# Mutations of a nanobody modelled against a Duganella DUF2249 protein

The target is a DUF2249 domain-containing protein from Duganella.

Target sequence: MNSALAPGASSRLLDVGGLEPPEPMVRILEALDTLAPPERLRVLIDREPVPLYRILLRNGYQYHSAVTDEQRYQVTIWLADGA

Starting nanobody, numbered sequentially along its chain: QVQLQESGGGLVQAGGSLRLSCAASERLSDDYVVGWFRQGPGKEREFAAAIIFEVDVAYYADSVKGRFTISRDNDKNTVYLQMNSLKPDDTAVYYCAASEFKIGRLVPDESNYEYWGQGTQVTVSS

Co-folded model of the target and the binder:
């Protein structure tokens, strides 16, 4: 099981809470354009972005999704190490 | 191999509406992005709109935002571009383009699209 919260890794926070569709998805995809190892993208979002997960996996990313204390989602995204 | 065919172009008065269709020769999987590009007289071809199937996200050029709407009919292998409040500056040949969507390949960048239609002329009279 991969840990999305590995200590010491650089990470970039993207908070798309409060935005109306499709803006959260647009911003996530734009941020992913510049994501490179070892950086991780931590996304705070109001609803679980289930449609995003298949596109992430198909493009060589991994993710970890967790519900926060405020019933929002934190999705951490990174490029998989060389398979 | 995908073949794309645009239709619905024509002559319309300023302020009017047209609906363009892009029919694909086969069902495109949810992995696809389909876009519309346009080339006005004496201009470079430019991005107008696109839709990423898998996430149902639409992108629009600033010049058309709020006036154009892209949508799809998965059962008919067709993508539509509804064009409202047309202006003479919208006069162009409109091309449909498609490719598998990949993160890192910018949606407005025409070089990322593998399949192209022949284009349909839209002329907006003043």

Every structure and effect described here is predicted, and none rests on a binding measurement.

## 1. Positions 57, 101 and 106

The starting nanobody, the first reference, receives Val57→Ile in CDR2 and Phe101→Ala and Leu106→Gly in CDR3. The original residues contact target Met25, Ile55 and Asp33 respectively, and Phe101 also makes a backbone hydrogen bond to target Arg58.

The calculation disfavors this variant and finds no reliable binding mode. Removing two large side chains may leave too little packing surface.

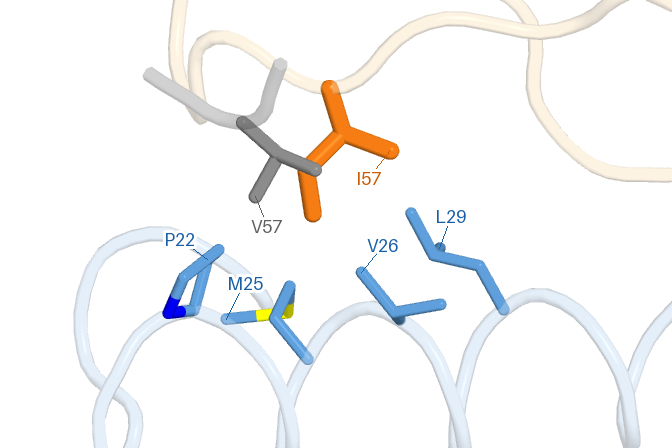
Val57→Ile near target Pro22, Met25, Val26 and Leu29, with the old side chain gray, the new one orange and target residues blue. Dashes in these pictures mark polar contacts in a single prediction; the discussion ignores those that don't recur across predictions.

## 2. Positions 54, 106 and 114

Glu54→Met replaces a CDR2 residue that lies against target Arg54 and Ile55 and forms salt bridges with Arg54 and Arg58. Leu106→Pro alters the contact with target Asp33, while Glu114→Lys affects a CDR3 position without persistent contacts.

Favored by the calculation, this variant becomes the reference. Met54 packs against target Arg54, Ile55 and Arg58, Pro106 only grazes Asp33, and Lys114 stays clear. The binder's Asp31 loses its salt bridge to target Arg54 and its packing against Arg58, and Phe101 loses its hydrogen bond. Methionine may compensate by covering the nonpolar stems of the arginines.

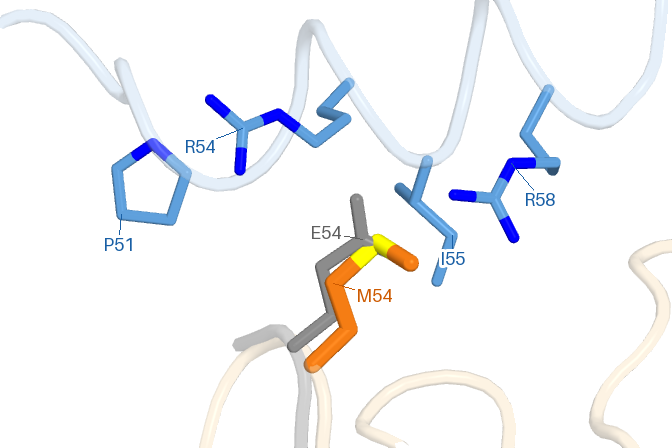
Glu54→Met among target Pro51, Arg54, Ile55 and Arg58.

## 3. Positions 31 and 104

Asp31→Leu removes a CDR1 carboxylate paired with target Arg58. Gly104→Ala adds a methyl group where the CDR3 backbone hydrogen-bonds to target Asp33.

The pair is strongly disfavored, and its placement is uncertain. Leucine cannot form the salt bridge, and alanine may restrict a backbone conformation that glycine permits.

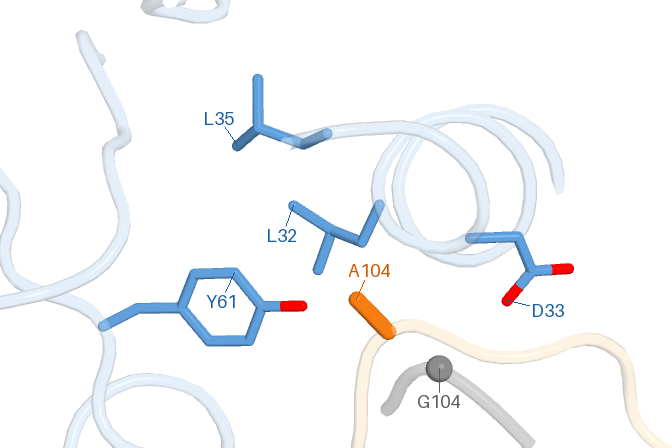
Gly104→Ala beside target Leu32, Asp33, Leu35 and Tyr61.

## 4. Positions 103, 106 and 110

Ile103→Leu, Pro106→Leu and Glu110→Pro all fall in CDR3. Ile103 nestles against target Leu32, Asn59 and Tyr61, with a backbone hydrogen bond to Asn59. Pro106 brushes target Asp33, and Glu110 has no lasting contact.

The calculation disfavors the variant heavily and cannot dock it convincingly. Leucine branches farther from the backbone than isoleucine and may fit site 103 poorly, although moving a proline could also reshape the loop.

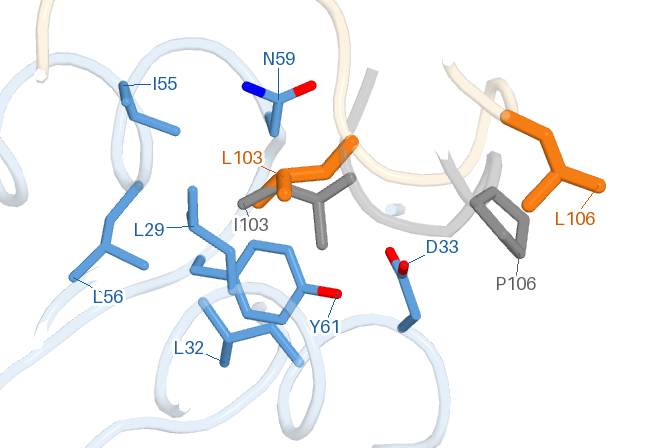
Ile103→Leu and Pro106→Leu near target Leu32, Asp33, Asn59 and Tyr61.

## 5. Positions 59, 101 and 106

Tyr59→Leu and Phe101→Thr remove rings resting on target Val26 and Ile55 respectively, while Pro106→Phe adds one near target Asp33.

This combination is strongly disfavored, with no dependable pose. The smaller residues at 59 and 101 plausibly cover less of the target's hydrophobic surface.

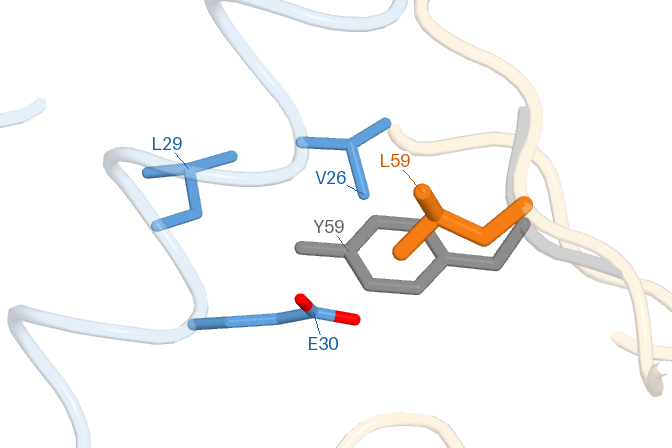
Tyr59→Leu, superimposed on the reference pose, with target Val26, Leu29 and Glu30.

## 6. Positions 101 and 103

Phe101→Ser takes the ring away from target Ile55, and Ile103→Phe introduces one where isoleucine meets target Leu32, Asn59 and Tyr61.

Again the calculation strongly disfavors the result and leaves the complex ill defined. Serine may be too small for its site, and phenylalanine too bulky.

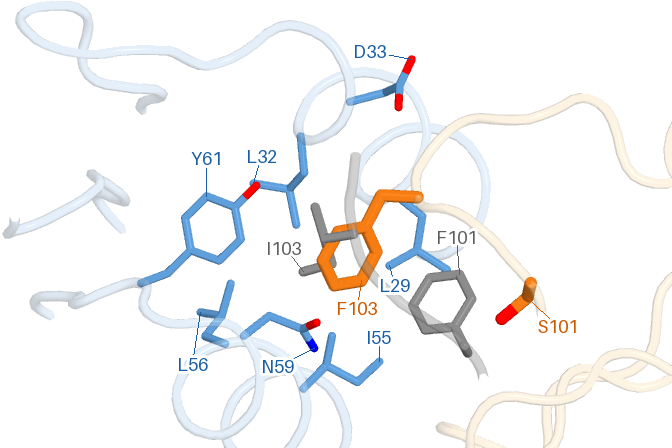
Ile103→Phe and Phe101→Ser near target Leu32, Ile55, Asn59 and Tyr61.

## 7. Positions 103 and 106

Ile103→Leu alters the side chain against target Leu32, Asn59 and Tyr61, and Pro106→Ile replaces the light contact with target Asp33.

The variant is disfavored by a wide margin and lacks a credible pose. Glu110 is intact here, so its mutation is not needed for such a loss.

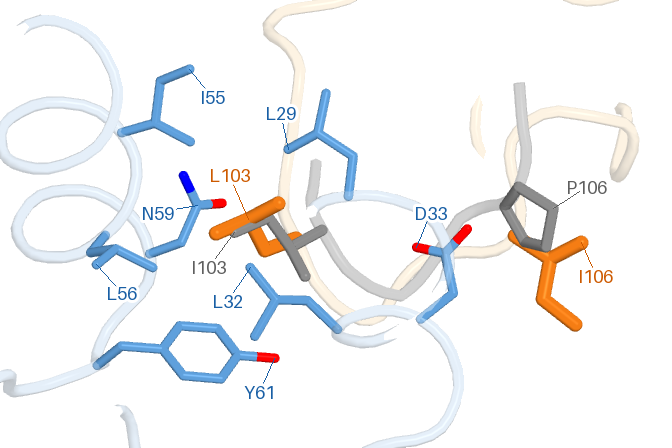
Ile103→Leu and Pro106→Ile near target Leu32, Asp33, Asn59 and Tyr61.

## 8. Positions 59, 103 and 104

Tyr59→Leu changes the contact with target Val26. Ile103→Asn and Gly104→Ser replace the residues whose backbones bond to target Asn59 and Asp33.

These mutations are strongly disfavored, and no clear binding mode emerges. A polar amide is probably a poor partner for target Leu32, though all three changes may contribute.

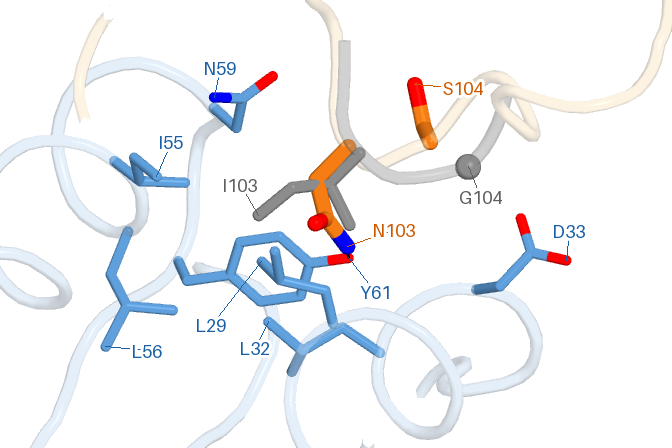
Ile103→Asn and Gly104→Ser near target Leu32, Asp33, Asn59 and Tyr61.

## 9. Positions 57, 103 and 106

Val57→Ile enlarges a residue that now contacts target Pro22 and Met25. It accompanies Ile103→Leu, at target Leu32, Asn59 and Tyr61, and Pro106→Leu, beside Asp33.

Conservative as it looks, the set is heavily disfavored and cannot be placed reliably. Leu103 is common to variants 4, 7 and 9, which suggests a shape requirement, but all three also lose Pro106.

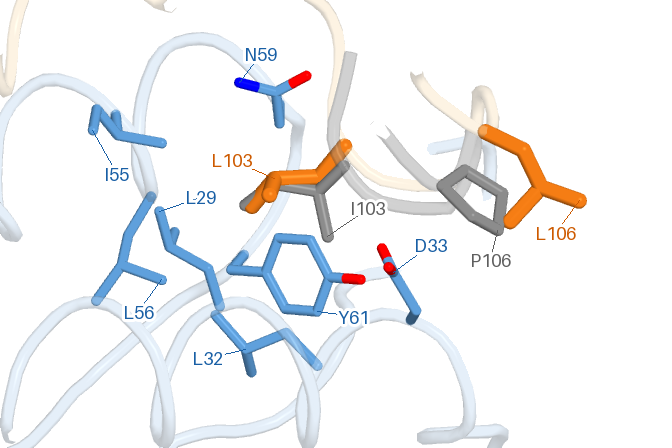
Ile103→Leu and Pro106→Leu with target Leu29, Leu32, Asp33 and Tyr61.

## 10. Positions 101 and 103

Phe101→Trp enlarges the ring on target Ile55, while Ile103→Tyr replaces the residue against target Leu32, Asn59 and Tyr61.

The calculation strongly disfavors this variant, whose orientation remains unresolved. Two enlarged side chains so close together may crowd the interface.

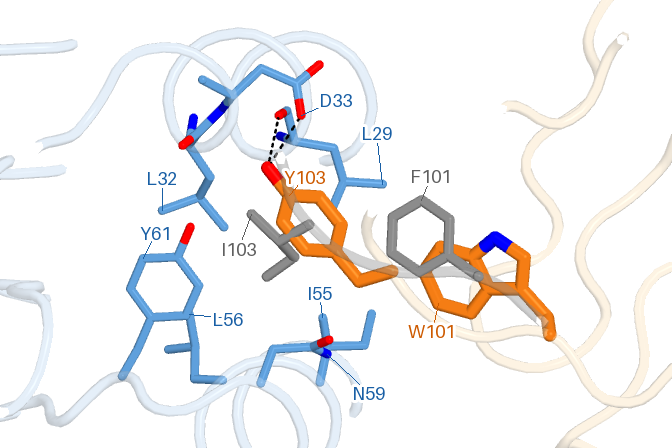
Ile103→Tyr and Phe101→Trp near target Leu32, Ile55, Asn59 and Tyr61.

## 11. Positions 57 and 104

Val57→His puts a polar ring where valine meets target Pro22 and Met25. Gly104→Val adds a branched side chain at the backbone bond to target Asp33.

The pair is strongly disfavored and yields no trustworthy pose. Alanine, serine and valine at 104 have each accompanied large losses, consistent with a need for glycine.

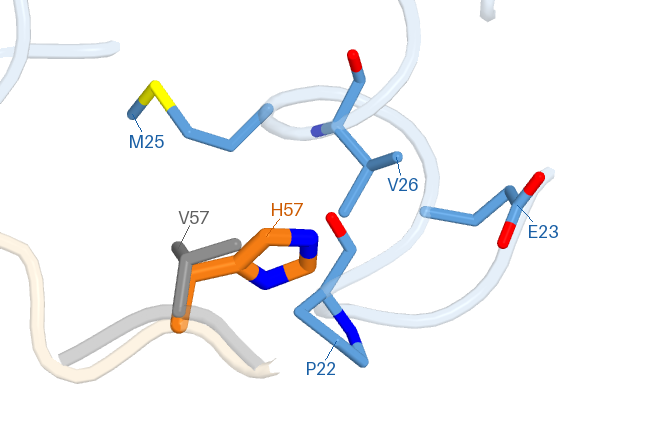
Val57→His, superimposed on the reference pose, with target Pro22, Glu23, Met25 and Val26.

## 12. Positions 52, 59 and 106

Ile52→Tyr enlarges a CDR2 residue that skims target Leu29 and Ile55. Tyr59→Gly removes the ring on target Val26, and Pro106→Lys places a positive charge near target Asp33.

By a large margin the calculation disfavors this variant, again without a settled pose. Glycine presumably leaves Val26 uncovered, and any attraction from the lysine appears insufficient.

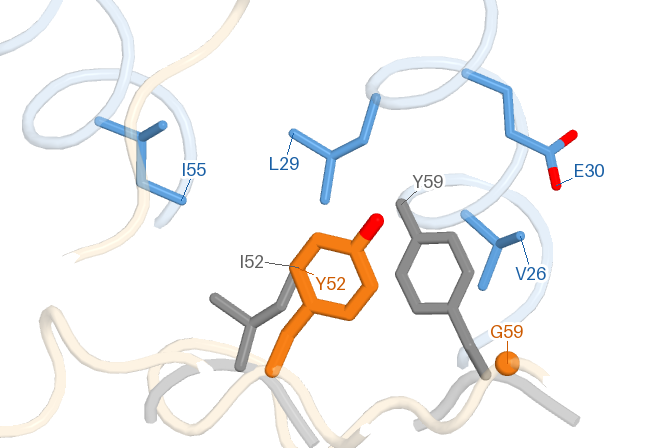
Tyr59→Gly and Ile52→Tyr near target Val26, Leu29, Glu30 and Ile55.

## 13. Positions 58 and 59

In CDR2, Ala58→Gly trims a residue in faint contact with target Pro22 and Val26, and Tyr59→Trp enlarges the ring on Val26.

The calculation favors the variant, which becomes the reference. Gly58 remains peripheral, but Trp59 spans target Val26, Leu29 and Glu30. The binder's Phe101 also reaches target Leu29, and framework Lys65 gains a salt bridge with target Glu23. Broader coverage of this helix by the indole is a likely explanation, although glycine may assist.

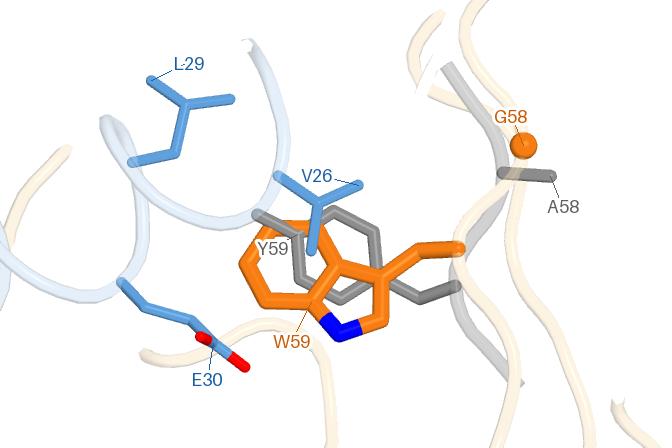
Tyr59→Trp and Ala58→Gly beside target Val26, Leu29 and Glu30.

## 14. Positions 28, 55 and 101

Leu28→Ile changes a CDR1 residue without stable contacts. Val55→Gly removes CDR2 packing against target Met25, Pro51 and Ile55, and Phe101→Tyr adds a hydroxyl to the ring on target Leu29 and Ile55.

This variant is favored and is carried forward as the reference. Ile28 stays clear, Gly55 just reaches target Pro51, and Tyr101 lightly touches target Leu29, Ile55 and Asn59. The binder's Val57 loses target Pro22. These sparser contacts do not explain the gain.

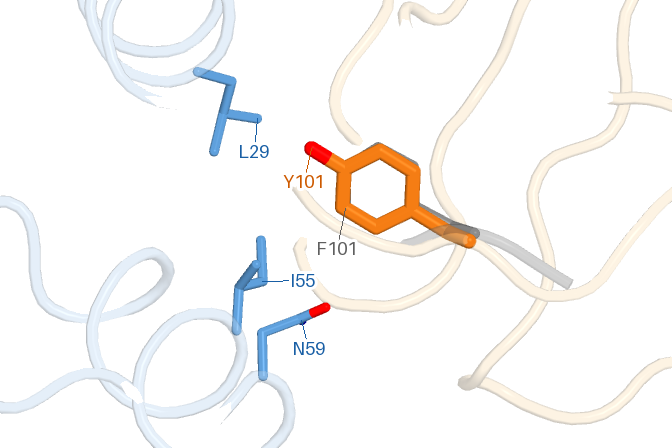
Phe101→Tyr with target Leu29, Ile55 and Asn59.

## 15. Positions 30, 101 and 105

Asp30→Asn in CDR1 and Arg105→Gln in CDR3 neutralize residues that graze target Arg54 and Asp33 respectively. Tyr101→Lys replaces the ring near target Leu29, Ile55 and Asn59.

The calculation strongly disfavors the variant. Lys101 forms a salt bridge with target Asp33, Gln105 still grazes it, and Asn30 disengages. The binder's Asp31 gains an ion pair with target Arg54 and packing on Arg58, Met54 trades target Arg58 for Pro51, and Lys65 loses target Glu23. The new salt bridges apparently cannot offset losing the ring and two peripheral charges.

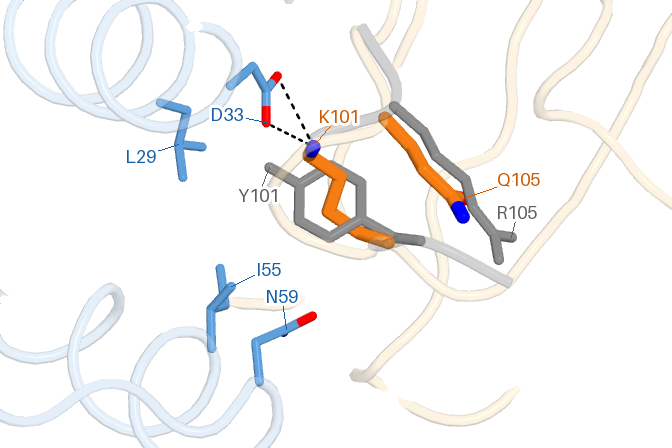
Tyr101→Lys and Arg105→Gln near target Leu29, Asp33, Ile55 and Asn59.

## 16. Positions 30, 55 and 103

Asp30→Tyr and Gly55→Asn enlarge residues at the edges of target Arg54 and Pro51. Ile103→Val shortens a side chain that now contacts target Leu29 as well as Leu32, Asn59 and Tyr61.

Strongly disfavored, the variant has no well-defined pose. Valine preserves isoleucine's branching but may underfill the site, and the other mutations could add to the loss.

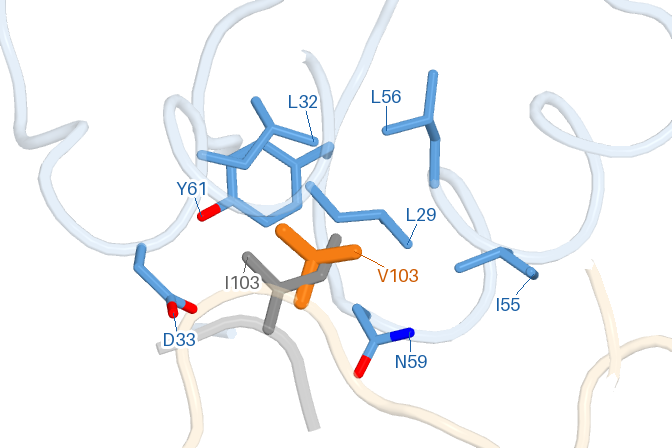
Ile103→Val among target Leu29, Leu32, Asn59 and Tyr61.

## 17. Positions 54, 59 and 101

Met54→Glu, Trp59→Tyr and Tyr101→Phe restore three starting residues. Met54 covers target Arg54, Ile55 and Arg58, Trp59 covers target Val26, Leu29 and Glu30, and Tyr101 brushes target Leu29, Ile55 and Asn59.

The reversion is disfavored by the calculation, so the reference stands. Glu54 pairs with target Arg58 and contacts Pro51, Arg54 and Ile55. Phe101 packs against target Leu29 and Ile55, while Tyr59 retains only Val26. The binder's Asp31 exchanges its salt bridge to target Arg58 for packing, Lys65 loses target Glu23, and Pro106 loses its packing on target Asp33. Reduced coverage at 59 and competition between two carboxylates for Arg58 may both contribute.

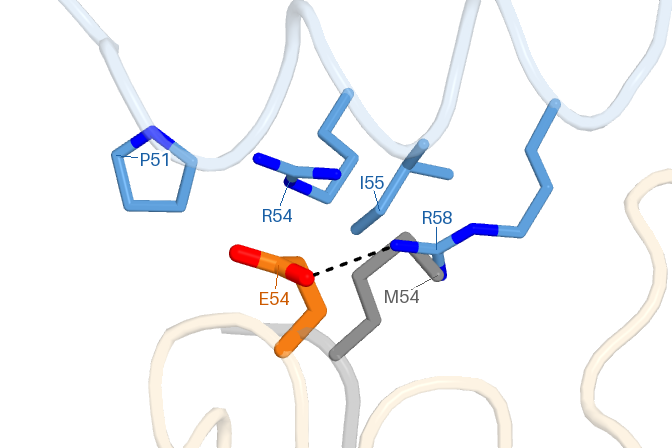
Met54→Glu among target Pro51, Arg54, Ile55 and Arg58.

## The resulting design and the target's preferences

Variant 14 is the best overall, strongly favored over the start and with a confidently predicted interface. It carries Leu28→Ile, Glu54→Met, Val55→Gly, Ala58→Gly, Tyr59→Trp, Phe101→Tyr, Leu106→Pro and Glu114→Lys.

Final sequence: QVQLQESGGGLVQAGGSLRLSCAASERISDDYVVGWFRQGPGKEREFAAAIIFMGDVGWYADSVKGRFTISRDNDKNTVYLQMNSLKPDDTAVYYCAASEYKIGRPVPDESNYKYWGQGTQVTVSS

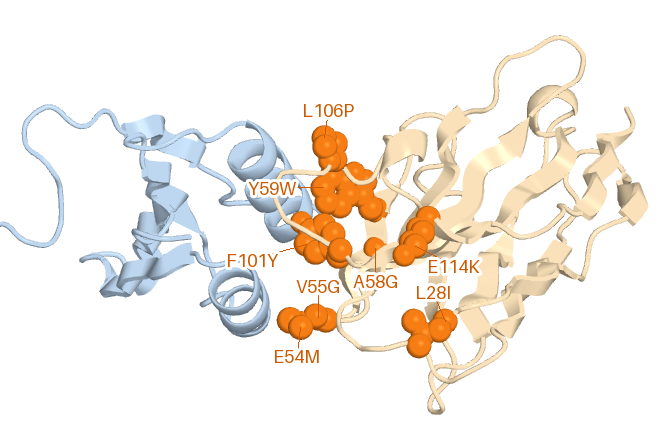
The final complex, with the target pale blue, the binder pale orange and side chains that differ from the start as orange spheres.

Because every variant combines mutations, preferences at single positions remain inferences. The predictions favor hydrophobic coverage of the target's helices by CDR2: flexible Met54 across target Arg54, Ile55 and Arg58, compact Val57 on Met25, and broad Trp59 over Val26, Leu29 and Glu30. Charge is supplied by the binder's Asp31 and Lys65, paired with target Arg58 and Glu23.

In CDR3, they favor Ile103 against target Leu29, Leu32, Asn59 and Tyr61, with Gly104 and Pro106 at target Asp33. Both backbone hydrogen bonds, from 103 and 104, are retained, and position 101 suits tyrosine or phenylalanine.

The predictions argue against replacing Ile103, even conservatively, adding a side chain at 104, removing the rings at 59 or 101, or exchanging nonpolar coverage for extra salt bridges.